The target is a RelE/ParE family toxin from a type II toxin-antitoxin system of Chitinophagaceae. The site combines its N-terminal strand with the two helices that follow, and the binder is a nanobody. Every structure and outcome here is a computed prediction, and none comes from a binding experiment.

Target sequence: MTYIIVYVTTAEKELSKLPENEFIKIQNAINSLSENPFPPGHIKLEGAKEKLYRIRKGNYRIIYSVQKNIITITILKIGHRKDVYRP

Starting nanobody: QVQLVESGGGLVRPGGSLRLSCAASGSISSIKMMGWYRQAPGKQRELVARILSDGDTYYADSVKGRFTISRDNAKNAVYLQMNSLKPEDTAVYYCNANAQLGGLYTYWGQGTQVTVSS

Residues are numbered sequentially along each chain, not by an antibody scheme. In the starting model, the nanobody's CDR1 and CDR2 face the toxin's first helix, around Glu12, Lys13 and Ser16. CDR3 reaches from Ile5 and Tyr7 on the strand to Phe23, Gln27 and Asn31 on the second helix. Each mutant is built on the working design, the best so far, and compared with it.

N98I, in CDR3, is predicted to destabilize the complex. Asn98 rests against the toxin's Phe23, and with isoleucine there the nanobody cannot be placed reliably. A hydrophobic side chain might seem a natural partner for that ring, but this one may have the wrong shape or lack a useful polar group.

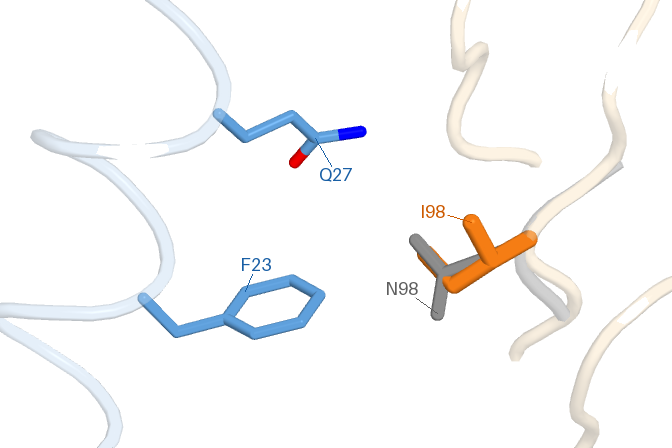
N98I beside the toxin's Phe23 and Gln27, with the old side chain in gray, the new one in orange and target residues in blue. These views use one predicted model apiece and draw its polar contacts as dashes; some don't hold up in repeat predictions, and the text doesn't count them.

The CDR1 swap M33I is also predicted to destabilize the complex. Met33 lies across the toxin's Glu12, Leu15, Ser16 and Phe23, whereas the mutant has no dependable binding mode. Isoleucine is shorter and branches near the backbone, so it probably cannot follow the surface as flexible methionine does.

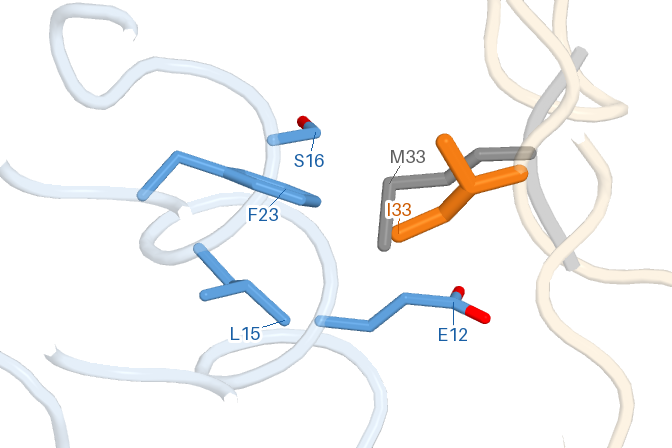
M33I with the toxin's Glu12, Leu15, Ser16 and Phe23.

With G102R, in CDR3, predicted stability is essentially unchanged. Gly102 makes a backbone-to-backbone hydrogen bond with the toxin's Ile5. Arginine instead lies against Thr2 and hydrogen-bonds to its backbone. This looks like an even trade, and the starting nanobody remains the working design.

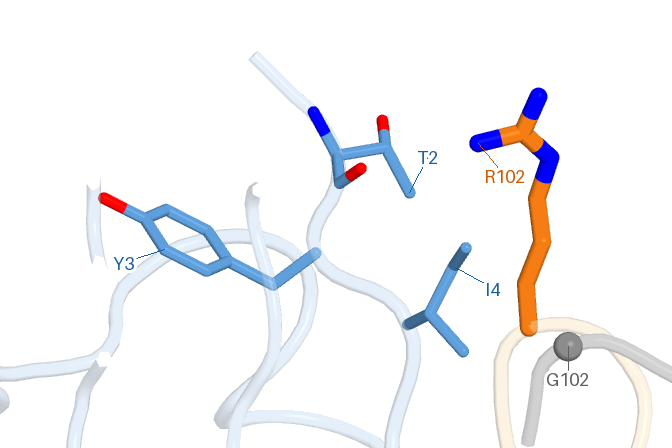
G102R near the toxin's Thr2, Tyr3 and Ile4.

Together, the CDR2 swaps D54T/D56E are predicted to destabilize the complex. Both aspartates form salt bridges with the toxin's Lys13, and the mutant's position is left uncertain. Threonine removes a charge, while glutamate keeps one but holds it farther out. Either could upset the pairing with the lysine, and this mutant cannot separate them.

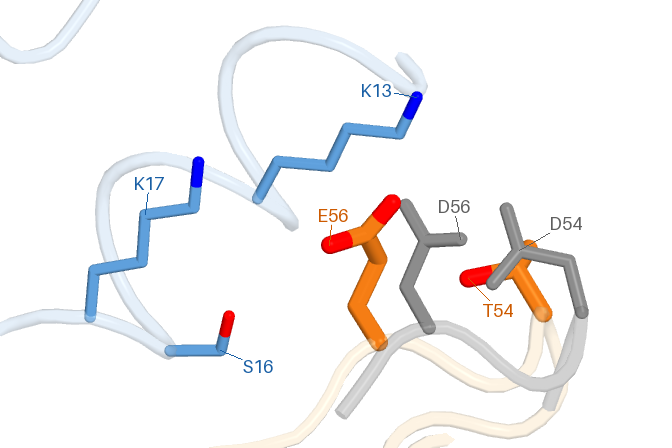
D54T/D56E facing the toxin's Lys13, Ser16 and Lys17.

For L52Q, also in CDR2, the prediction is a destabilized complex. Leu52 sits against the toxin's Glu12, Lys13 and Ser16, and glutamine yields no convincing arrangement. Although those neighbours are polar, their carbon atoms offer a surface that leucine can cover, and an amide is probably a poorer match.

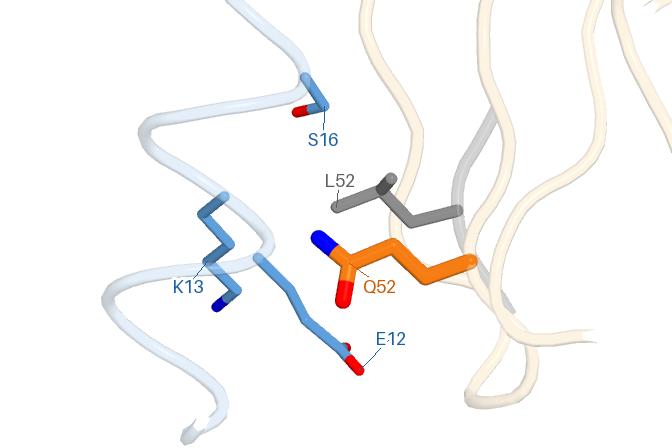
L52Q against the toxin's Glu12, Lys13 and Ser16.

L104I, a change of isomer in CDR3, is predicted to destabilize the complex. Leu104 leans on the toxin's Tyr7 while its backbone hydrogen-bonds to Gln27 and Asn31. The mutant does not settle into a trustworthy fit. Hydrophobicity is preserved, so the likely issue is shape, with the shifted branch crowding either the tyrosine or the loop's own backbone.

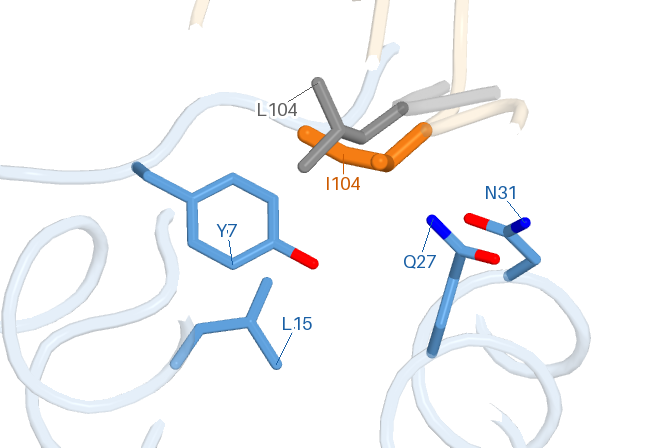
L104I among the toxin's Tyr7, Leu15, Gln27 and Asn31.

Back in the stretch of CDR3 facing the second helix, N98Y is predicted to destabilize the complex. Tyrosine could in principle stack on the toxin's Phe23, where Asn98 sits, but no clear docking emerges. Taken with the isoleucine result, this suggests that the spot has little room for a branched or bulky side chain.

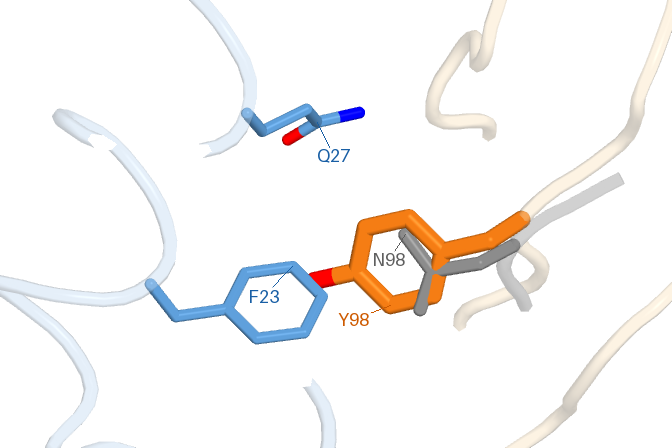
N98Y next to the toxin's Phe23 and Gln27.

Proline in CDR2, L52P, is likewise predicted to destabilize the complex. Leucine's contact with the toxin's Glu12, Lys13 and Ser16 gives way to an ill-defined interface. Proline has less reach and constrains the backbone, so, like glutamine, it probably cannot reproduce leucine's nonpolar cover.

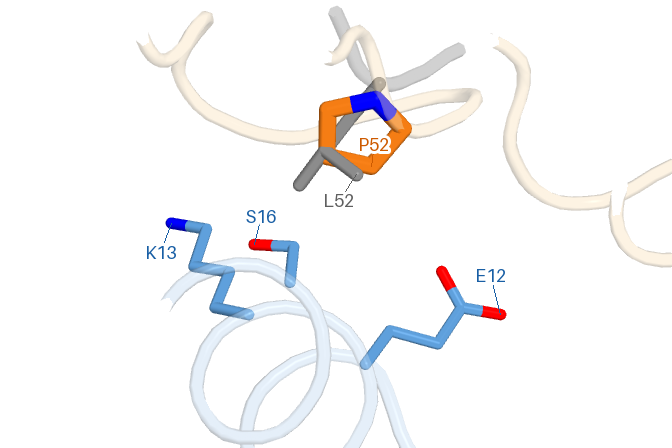
L52P with the toxin's Glu12, Lys13 and Ser16.

The CDR3 pair N98Q/G103I is predicted to stabilize the complex. Gln98 keeps the contact that asparagine made with the toxin's Phe23. Gly103 only grazes Ile5 and Asn31, whereas isoleucine packs against both, bridging strand and helix. Filling that gap is a plausible source of the gain, but neither swap is tested alone, so they share the credit. This mutant becomes the working design.

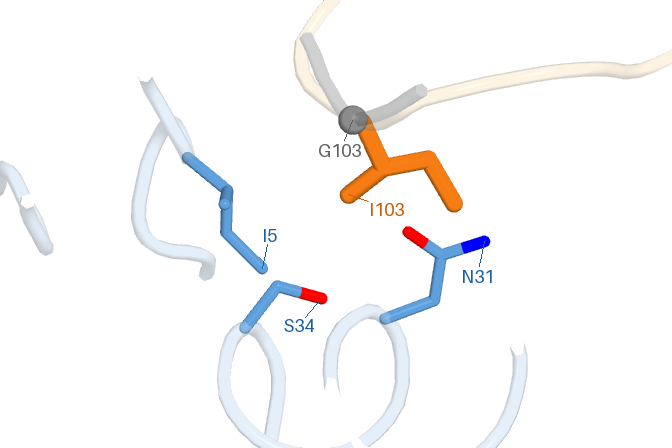
The G103I swap of this pair, with the toxin's Ile5, Asn31 and Ser34.

Adding Q98M/L104R is predicted to destabilize the complex. Met98 loses the toxin's Phe23 and just brushes Gln27. Arg104 gives up leucine's packing on Tyr7 and its backbone hydrogen bond to Asn31, keeping only glancing contacts with Thr2, Asn31, Ser34 and Glu35. The nanobody's Gln100 also loses a hydrogen bond to the backbone of Ile5, and Ile103 no longer packs on that residue. CDR3 appears to loosen as a whole, and either swap could be responsible.

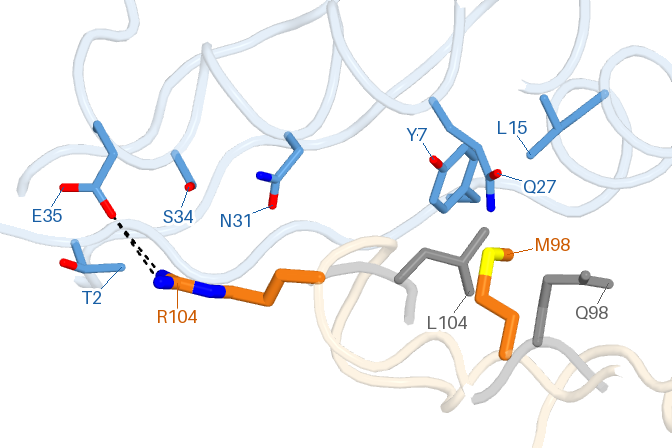
Q98M/L104R with the toxin's Thr2, Tyr7, Leu15, Gln27, Asn31, Ser34 and Glu35.

Y58N/T106N, spanning CDR2 and CDR3, is predicted to destabilize the complex severely. In the working design, Tyr58 lies against the toxin's Lys17 and Thr106 hydrogen-bonds to Gln27. With both replaced, the model cannot say where the nanobody sits, and the pair alone does not show which change matters.

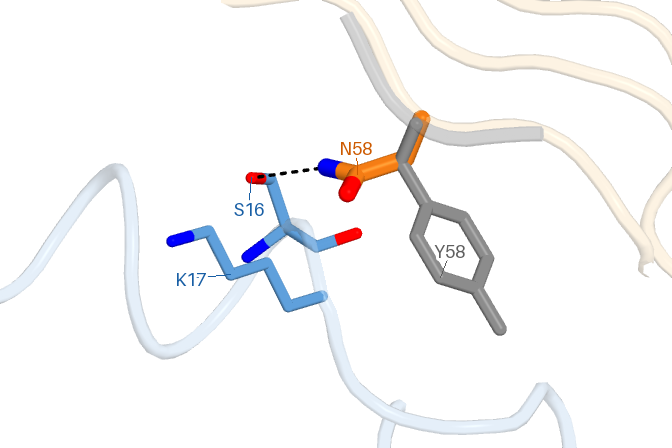
The Y58N swap of this pair, near the toxin's Ser16 and Lys17.

Tried again, now alongside Gln98 and Ile103, M33I is predicted to destabilize the complex sharply. Here Met33 covers the toxin's Leu15, Ser16 and Phe23, and isoleucine once more leaves the placement unresolved. Seeing this in both backgrounds strengthens the inference that methionine's length and flexibility count.

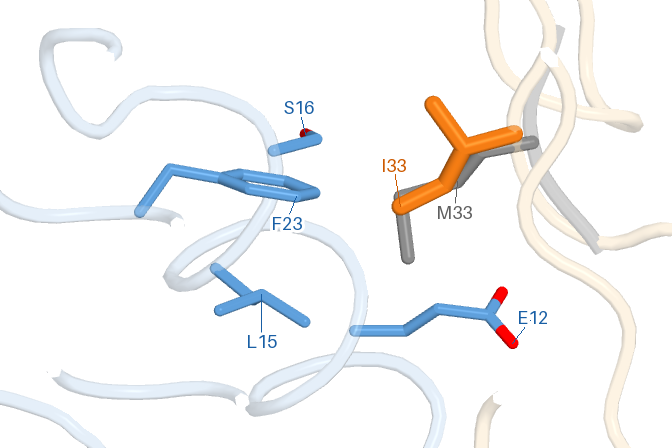
M33I in the N98Q/G103I background, with the toxin's Glu12, Leu15, Ser16 and Phe23.

On its own, T106N is predicted to destabilize the complex greatly. Thr106 hydrogen-bonds to the toxin's Gln27, and although asparagine can form such bonds too, no credible interface results. Threonine may hold its hydroxyl at just the right distance, or its branch may help shape CDR3. This swap is enough to account for the outcome of Y58N/T106N.

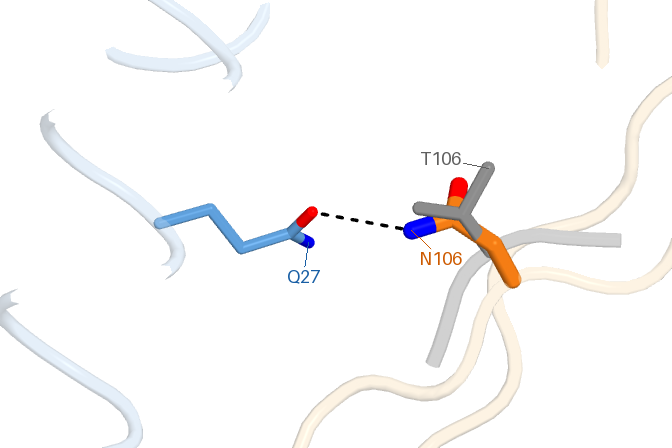
T106N opposite the toxin's Gln27.

The other half of that pair, Y58N, is predicted to stabilize the complex. Tyrosine's packing on the toxin's Lys17 is replaced by only light contact with Ser16 and Lys17, so the contacts do not explain the gain. Still, it shows how a double mutant can hide a useful swap. Asn58 joins the working design.

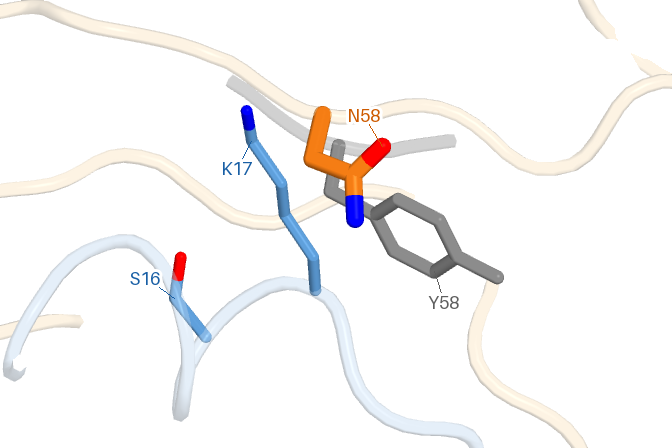
Y58N beside the toxin's Ser16 and Lys17.

For D56N, in CDR2, the prediction is a strongly destabilized complex. Asp56 forms a salt bridge with the toxin's Lys13, and the mutant finds no well-supported orientation. Asparagine is nearly the same size but neutral, which points to the charge as important. D54T/D56E kept a charge here, so its loss presumably came from glutamate's extra length, the missing Asp54, or both.

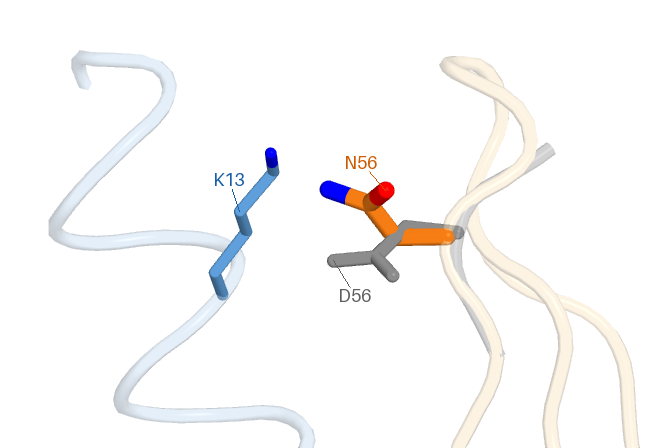
D56N near the toxin's Lys13, with the mutant laid onto the earlier design's pose.

K32M, in CDR1, is predicted to stabilize the complex substantially. Lys32 packs against the toxin's Glu12 without forming a salt bridge. Methionine keeps that contact and adds Tyr7, whose ring probably suits an uncharged, sulfur-containing side chain better. In CDR2, Ser53 gains hydrogen bonds to Glu12 through both backbone and side chain, and Asn58 gains one to Ser16, while in CDR3 Gln100 loses its bond to the backbone of Ile5. The benefit may therefore come partly from the nanobody settling differently against the first helix. The swap is kept.

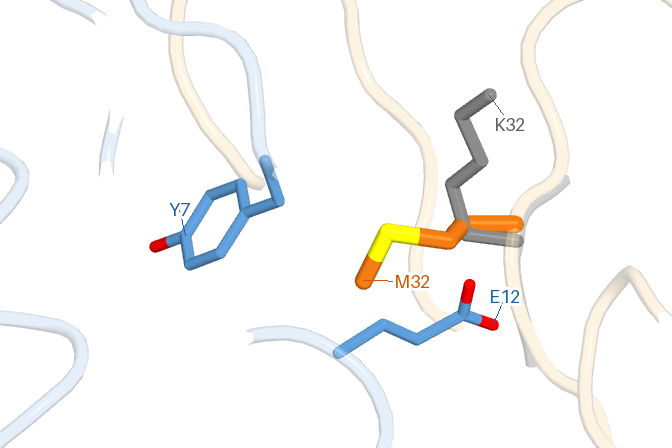
K32M with the toxin's Tyr7 and Glu12.

The best design overall is K32M/Y58N/N98Q/G103I. It is predicted to form a much more stable complex than the starting nanobody, and its interface is modelled with confidence.

Final nanobody: QVQLVESGGGLVRPGGSLRLSCAASGSISSIMMMGWYRQAPGKQRELVARILSDGDTNYADSVKGRFTISRDNAKNAVYLQMNSLKPEDTAVYYCNAQAQLGILYTYWGQGTQVTVSS

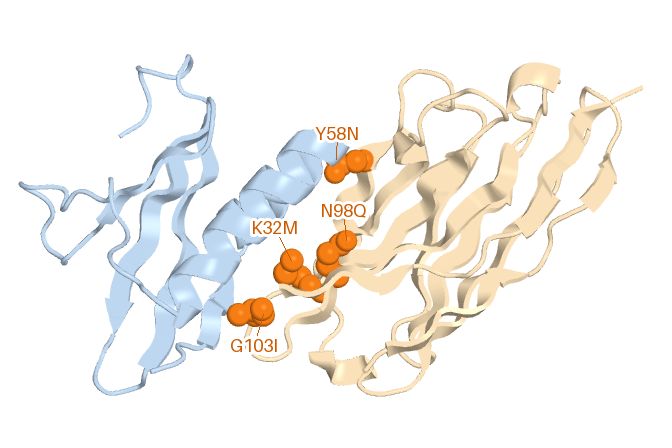
The whole final complex, with the toxin in pale blue, the nanobody in pale orange and the side chains that differ from the start as orange spheres.

Along the toxin's first helix, the predictions favor a binder with nonpolar side chains of the right shape: methionine at 32 against Tyr7 and Glu12, methionine at 33 over Ser16 and Phe23, and leucine at 52 against Lys13 and Ser16. Polar partners surround them, with Asp54 and Asp56 pairing with the toxin's Lys13, Ser53 bonding to Glu12, and Asn58 to Ser16. The final model also has the binder's Arg50 bonding to the backbone of Ser16, and its framework Tyr37 and Arg45 meeting Glu20, though none of these three is varied.

Between the strand and the second helix, the predictions favor a CDR3 with Gln98 on Phe23 and Ile103 against Ile5 and Asn31, a combination supported only as a pair. They also favor leucine at 104 on Tyr7 and threonine at 106 bonding to Gln27. Position 102 accepts glycine or arginine about equally.

The changes they argue against are isoleucine at 33, 98 or 104, tyrosine at 98, glutamine or proline at 52, asparagine at 56 or 106, and the pairs D54T/D56E and Q98M/L104R. Several of these look conservative on paper, so at this site a side chain's length, branching and charge appear to matter more than its general chemical class.